Side-chain replacements in a minibinder against a CoA-binding domain-containing protein

A helical tyrosine, offering both a ring for packing and groups for hydrogen bonding, distinguishes this site on the target, a CoA-binding domain-containing protein. The binder is an 86-residue minibinder with three helices. All structures and outcomes described here are computed predictions, and real binding may differ.

Target sequence: MSNYIAEFPKYRKWAVVGVSEDRSKYGNKIYRDMRDAGYTVFAVHPKLQTVEGDPCYPSVKDLPETPDVVDLVVPPAASLKVVEDCLASGIKRIWFQPGSESEEAVQKAKDGGMEVVHDACIMIQKQAWA

Starting binder sequence: SEEEEEDEEGLSPPERERRRLRRKFMRKLRKLKARLDSGELSKEEREEIEREVEEIQRKAQRKGYNMDQLSPVFDLIHDILLKLKQ

Backbone model:
């Protein structure tokens, strides 16, 4: 049995793909929750320029640093493309929030050697940073 | 019954089904929350609550709903699970 649900929160540098300016959306809630807990969090969305006053990047390929983990809060139809971009960027770990995964995307990530979490929420599993 | 359908006239069949499921999951979660808040629970009782909450989360996911489509359900799931992790 994999312990990735316990392991991934120990990494500090994350990207959240599927952020939103709407504070009632989980793409915003997750972003704020992780940032407030002391994670280094990059915001990713194809069209947003900012989120919560912070820079937002169009793709994981455009990030200024390679994150340790990419968190997906996207529709399943979008998740395969995100996985492809992660693989192209050398990203090692992907975390599908509930409802974001597809079978194809999960398999693509695993076939490319990524460590994968799904069926869990980082808001529950995260740690705080001092 | 909390599942009265009269307020949902004019909704598509998928939207009516989503609202029915939301009410069903919320009712179950509120009962679990009340048990958690009622006082001292044994380790076994806390583990039972955790299993039931995680089952509800998995059922919601299997129906194809994301976190935003059932946001009150996921909000309460998170509240319960965070309290159990303390």

At the start, the binder's Met67, Asp68, Phe74, Asp75 and His78 surround the target's Tyr26. Binder Gln61 reaches the target's Pro98 and Asp119, while helix 3 lies against the target's Ile124. Each variant is made by replacing residues in the best design so far.

(1) E5D/E40G/M67Q alters two loop glutamates with no steady target contact, and loop residue Met67, which rests on the target's Tyr26 and Pro98. Predicted binding under these replacements is preserved, and the starting design stays. Gln67 keeps both contacts and adds a hydrogen bond to the target's Gln97, but binder Phe74 and His78 leave the target's Tyr26, so gains and losses may cancel.

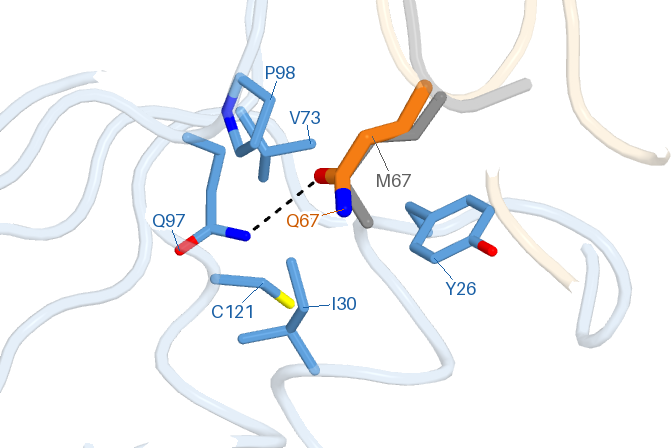
M67Q, with the old side chain gray, the new one orange, and target residues, including Tyr26, Gln97 and Pro98, blue. These views use one predicted model apiece and draw its polar contacts as dashes; the text counts only contacts that most of the models share.

(2) F25L replaces a helix 1 phenylalanine that makes no lasting contact with the target. When introduced into this binder, it improves predicted binding and is carried forward. Leu25 makes no contact either, but the pose shifts: binder Gln61 and His78 hydrogen-bond to the target backbone at Asp119 and Met123, and His78 leaves the target's Tyr26 and Cys121. The effect is presumably indirect, perhaps through helix packing.

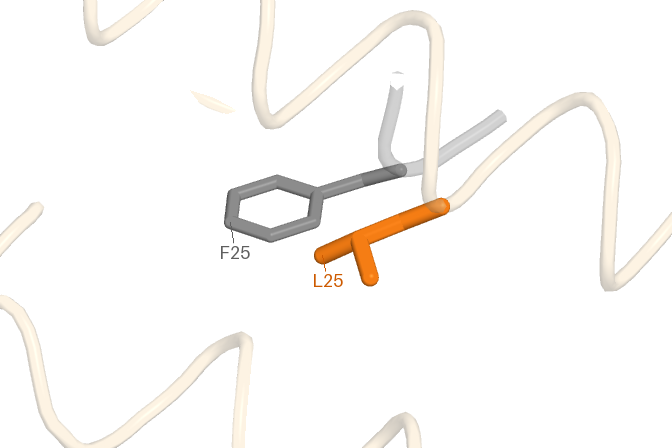
F25L, with no target residue close enough to draw.

(3) Consider R19N/E40G, at helix 1 and loop positions off the interface, which tends to improve modelled binding and is retained. Neither new residue engages the target, yet the binder moves so that its Gln57 meets the target's Pro98 and Asp119 backbone, and its Gln61 hydrogen-bonds to the target's Glu101 in place of that backbone. These contacts may explain the gain, although neither replacement can be credited alone.

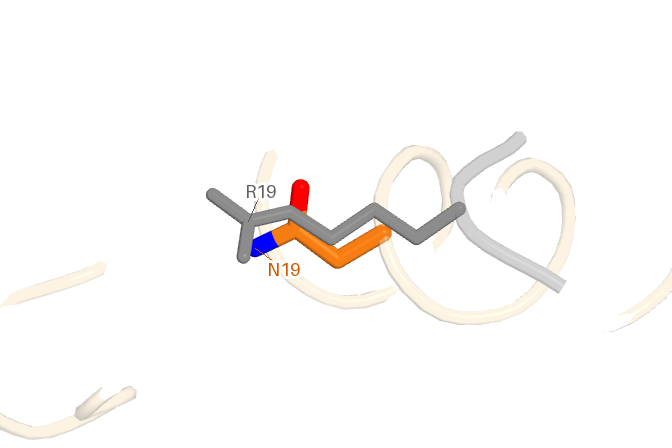
R19N, with no target residue nearby.

(4) D7N/E52K removes acidic side chains from a loop and helix 2, neither in steady contact with the target. Computed binding under this pair is preserved, and it is not adopted. The new residues also lack partners, suggesting that charge matters little here.

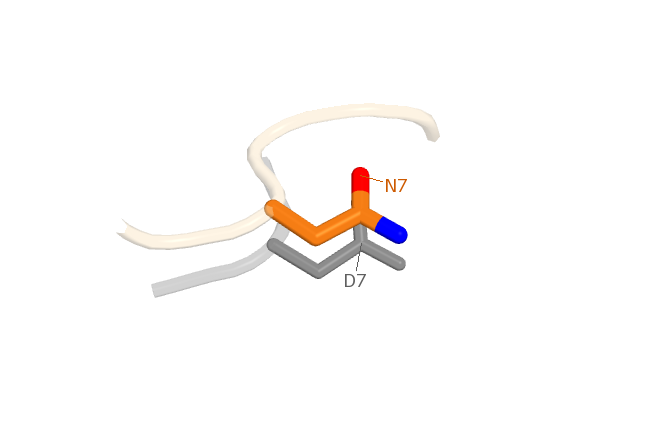
D7N, with the old binder laid onto the new pose and no target residue in range.

(5) D68R/L81K/L82E changes loop residue Asp68, which lies against the target's Lys25 and Tyr26 and hydrogen-bonds to the latter's backbone, and two helix 3 leucines that cover the target's Ile124. When introduced together, the replacements severely impair predicted binding and are discarded. No reliable pose emerges. Arginine beside a lysine, and charges against an isoleucine, are both plausible causes.

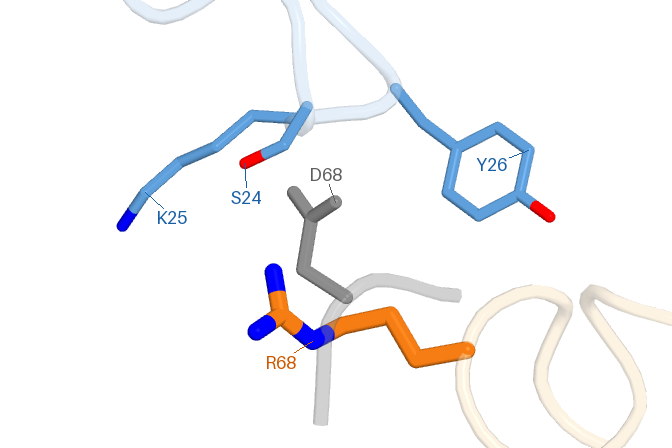
D68R beside the target's Ser24, Lys25 and Tyr26.

(6) Consider E4D, at a loop position with no stable target contact, which tends to leave predicted binding alone and is not kept. Aspartate retains the charge and likewise finds no partner.

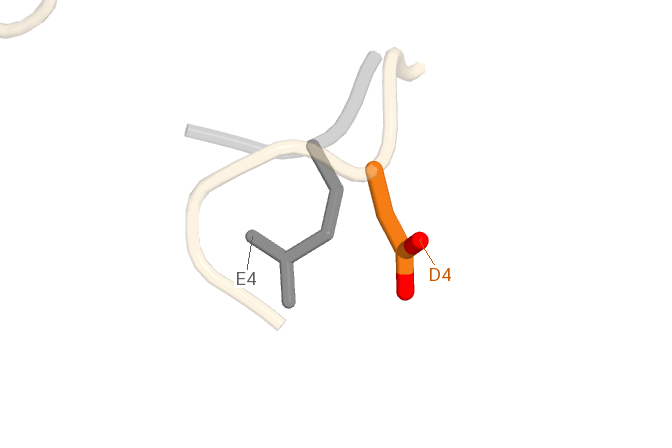
E4D, with no target residue near enough to show.

(7) D7N now appears alone, at a loop aspartate outside the interface. Modelled binding under this replacement is preserved, and the best design so far stands. Asn7 gains no contact, in agreement with variant 4.

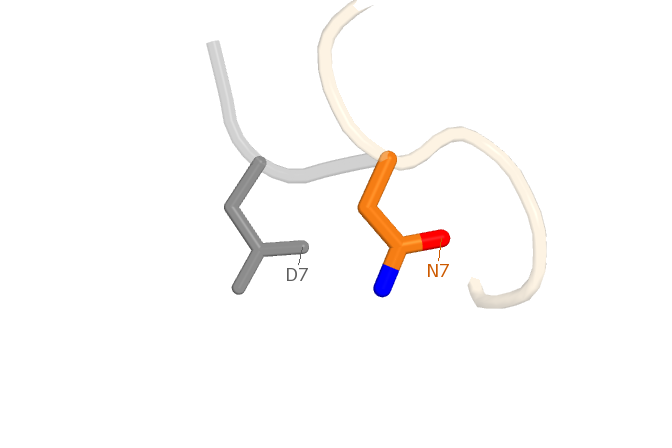
D7N, without neighbouring target residues.

(8) P72R replaces a helix 3 proline that has no steady hold on the target. When introduced into this binder, it impairs predicted binding and is dropped. Arg72 has no steady partner either, so the contacts do not explain the loss.

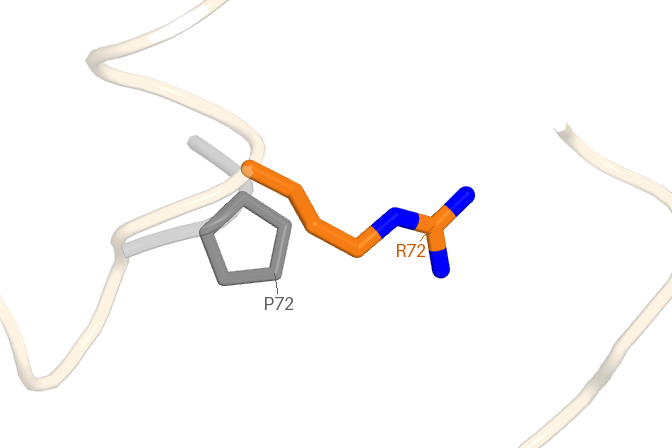
P72R, with no target residue within drawing distance.

(9) Consider D68K/F74Y/L81A, where Asp68 adjoins the target's Lys25 and Tyr26, Phe74 in helix 3 spans its Tyr26 and Pro98, and Leu81 meets its Ile124. The set tends to worsen computed binding greatly and is rejected. The binder cannot be placed with confidence. Charge reversal, an added hydroxyl and lost nonpolar surface could each contribute.

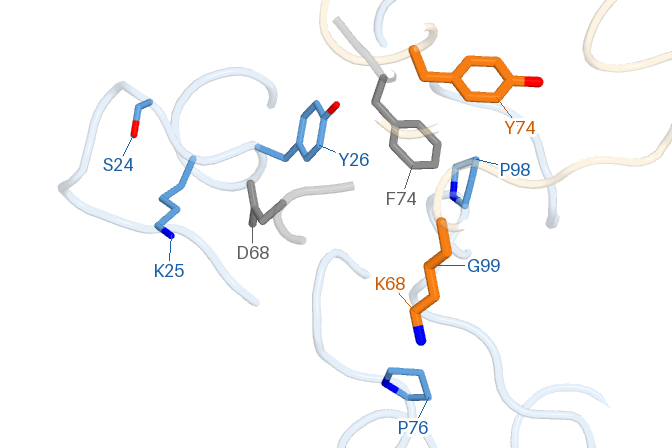
F74Y and D68K near the target's Lys25, Tyr26 and Pro98.

(10) E3D/R20K changes a loop residue and a helix 1 residue, both off the interface. Binding under these replacements is predicted to be preserved, and neither is taken up. Both conserve charge and form no lasting contact, which probably accounts for the result.

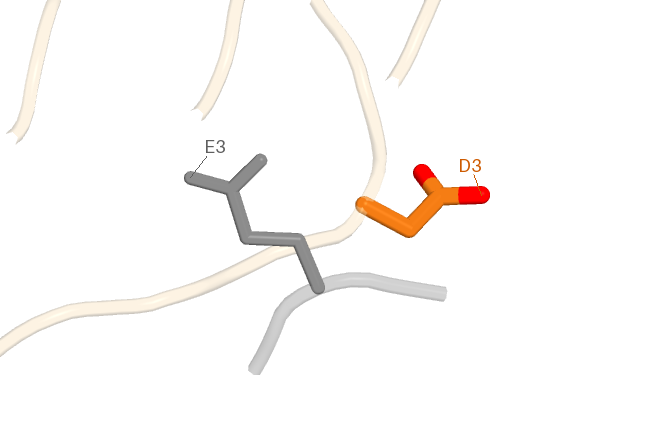
E3D, with the old binder superposed on the new pose and no target residue nearby.

(11) K28R/E54Y/D79E changes one residue in each helix, none in steady contact with the target. When introduced into this binder, the set improves predicted binding, and all three are carried forward. Tyr54 only grazes the target's Asp119 and Gln125, while Arg28 and Glu79 remain unengaged. Removing a negative charge near that aspartate may help, but no variant isolates the effect.

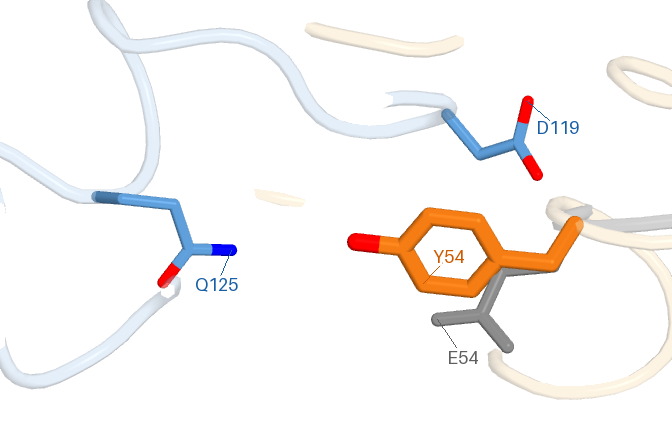
E54Y with the target's Asp119 and Gln125.

(12) Consider Q57N, which shortens a helix 2 glutamine that rests on the target's Pro98 and hydrogen-bonds to its Asp119 backbone. It tends to worsen modelled binding sharply and is not kept. Asn57 instead meets the target's Ile124 in a shifted pose, and binder Gln61 loses its hydrogen bonds to the target's Glu101 and Asp119. One methylene shorter, the amide probably cannot reach its former partner.

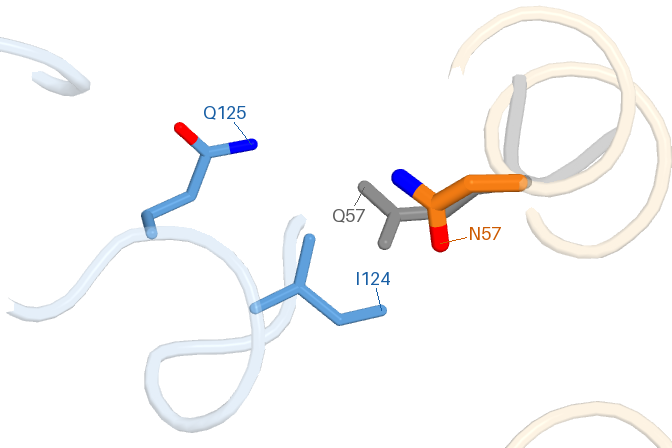
Q57N with the target's Ile124 and Gln125, the old binder laid onto the new pose.

(13) K59E/P72R/I77L alters positions in helices 2 and 3 that lack stable target contacts. Predicted binding under this set is greatly impaired, and it is discarded. Leu77 settles on the target's Ile124, as do binder Tyr54 and Gln57, the latter abandoning the target's Pro98 and Asp119. The new packing apparently fails to compensate for the contacts lost as the pose shifts.

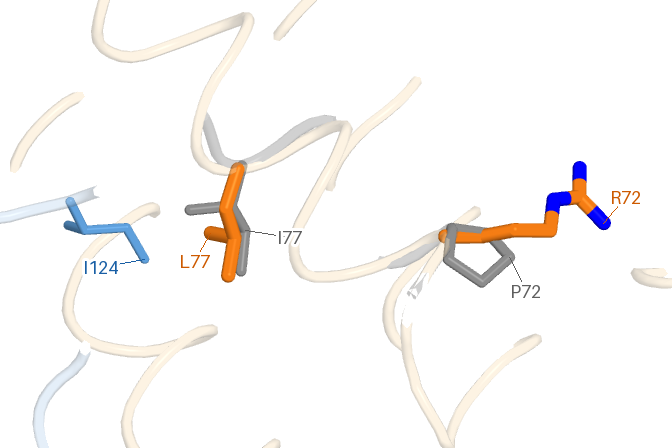
I77L and P72R with the target's Ile124, the old binder overlaid on the new pose.

(14) Q61I/D68Q replaces Gln61 in helix 2, which touches the target's Pro98 and hydrogen-bonds to its Glu101 and Asp119, and Asp68, which adjoins its Lys25 and Tyr26. When introduced, the pair strongly impairs computed binding and is rejected. Ile61 lies against the target's Pro98 and Asp119 but cannot form side-chain hydrogen bonds, while Gln68 bonds to the target backbone at Ser24 and Tyr26. The pose shifts, again displacing binder Gln57. Losing either the amide at 61 or the charge at 68 could be responsible.

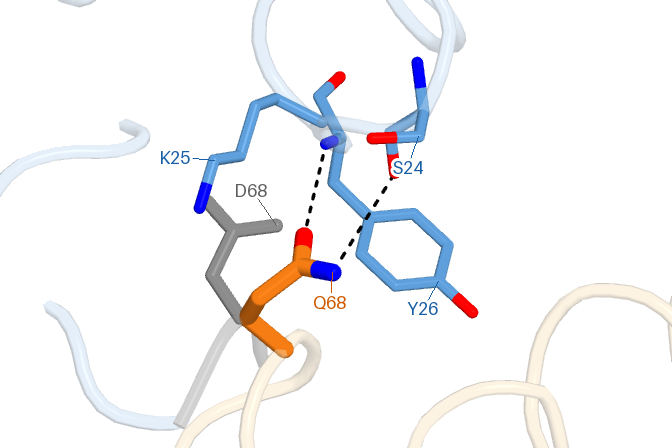
D68Q beside the target's Ser24, Lys25 and Tyr26.

(15) Consider R16K/K59E, at non-contacting positions in helices 1 and 2, which tends to leave predicted binding alone and is not adopted. Neither new residue engages the target, and K59E now seems unlikely to explain variant 13 by itself.

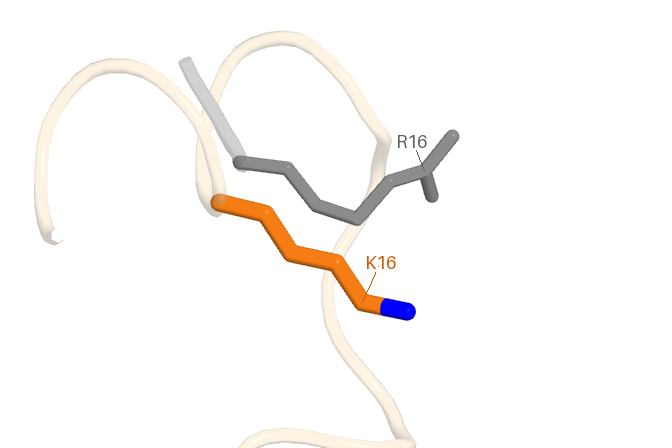
R16K, with no target residue in range.

(16) D68G/H78Y/L81Q changes Asp68, beside the target's Lys25 and Tyr26; His78 in helix 3, against its Tyr26, Cys121 and Ile124; and Leu81, also on its Ile124. Modelled binding under this set is severely impaired, and it is dropped. No dependable pose is found. A looser loop, a larger ring and a polar replacement for leucine are all possible causes.

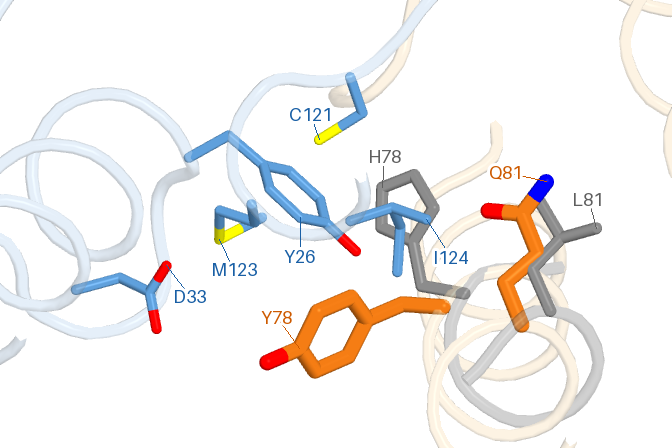
H78Y and L81Q near the target's Tyr26, Cys121, Met123 and Ile124.

(17) R20K/P72R revisits two helical positions without steady target contacts. When introduced into this binder, the pair has no appreciable effect on predicted binding and is not retained. Neither residue gains a partner. The cost of P72R in variant 8 thus seems to depend on context, and suspicion for variant 13 moves toward I77L, which is not tested alone.

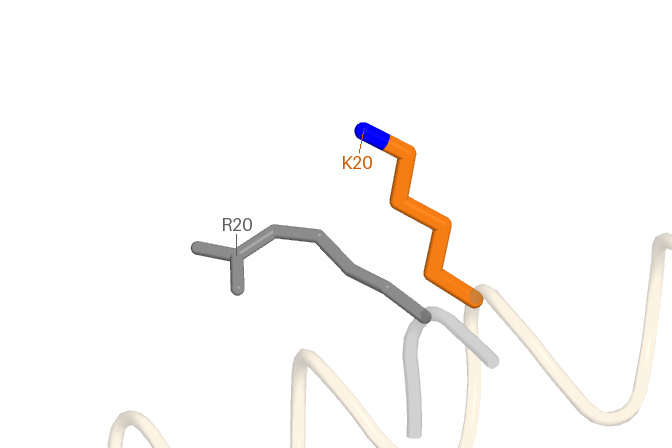
R20K, without neighbouring target residues.

(18) Consider N66S/M67L/L82W, where loop residue Asn66 touches the target's Gly99, Met67 sits among its Tyr26, Pro98 and Cys121, and Leu82 covers its Ile124. The set tends to worsen computed binding greatly and is rejected. The pose is too uncertain to assign contacts. Branched leucine may fit poorly where flexible methionine did, tryptophan may be too bulky, or serine too short.

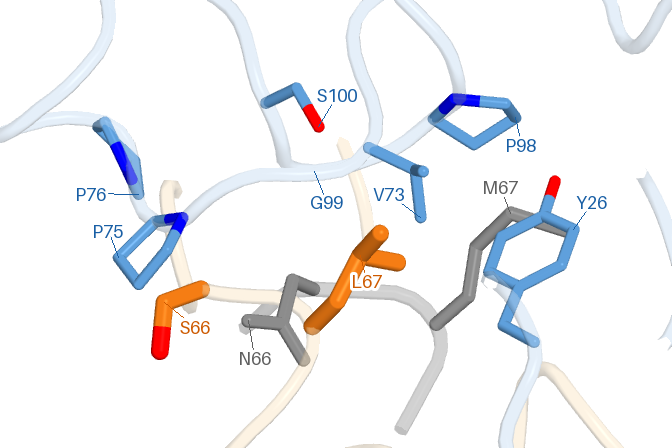
M67L and N66S near the target's Tyr26, Pro98 and Gly99.

(19) R18K/K59E changes residues of helices 1 and 2 outside the interface. Predicted binding under this pair is preserved, and the best design so far is unchanged. Neither new side chain holds the target, consistent with variant 15.

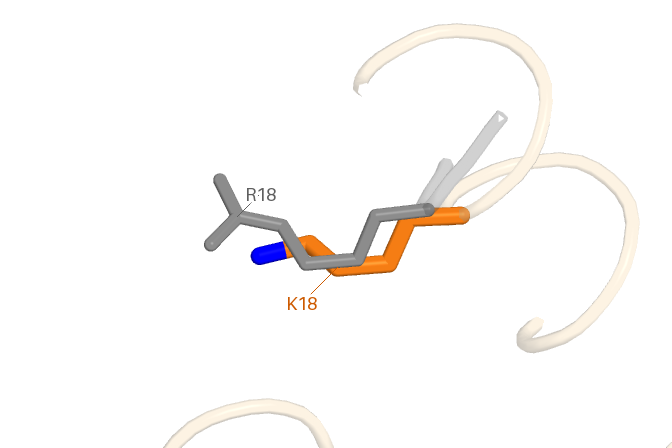
R18K, with no target residue close enough to draw.

The best design overall carries R19N/F25L/K28R/E40G/E54Y/D79E. It is predicted to bind far better than the starting design, and its interface is modelled with confidence.

Final binder sequence: SEEEEEDEEGLSPPERERNRLRRKLMRRLRKLKARLDSGGLSKEEREEIEREVYEIQRKAQRKGYNMDQLSPVFDLIHEILLKLKQ

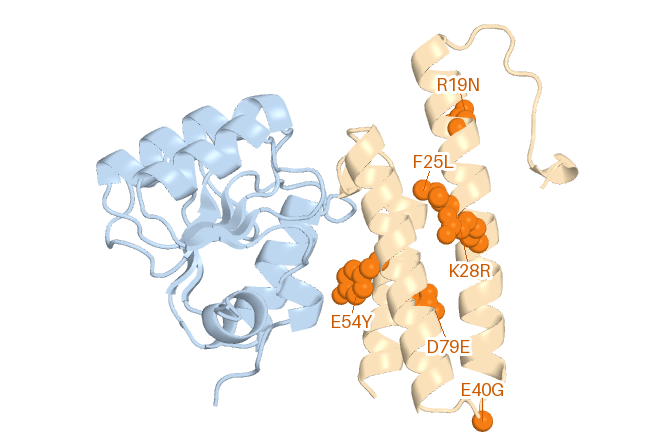
The final complex, with the target pale blue, the binder pale orange, and side chains that differ from the start as orange spheres.

The predictions favor a binder that encloses the target's Tyr26 and Pro98 with a flexible nonpolar side chain at 67 and an aromatic ring at 74, while Asn66 rests on the target's Gly99. They favor keeping aspartates at 68 and 75, which both hydrogen-bond to the target's Tyr26, the first lying beside its Lys25 and the second forming a salt bridge with its Lys29. Glutamines at 57 and 61 supply long, neutral hydrogen-bonding groups for the target's Asp119 and Glu101, and the binder's His78, Leu81 and Leu82 cover the target's nonpolar Ile124. Among these positions, only 57 is tested alone, and 75 is never varied.

The changes to avoid, on these predictions, are shortening Gln57 and combinations that remove the charge at 68, make the contacting leucines polar, small or bulky, or draw helix 2 toward the target's Ile124. Every predicted gain comes from positions with little or no direct contact, with the main interface side chains left intact.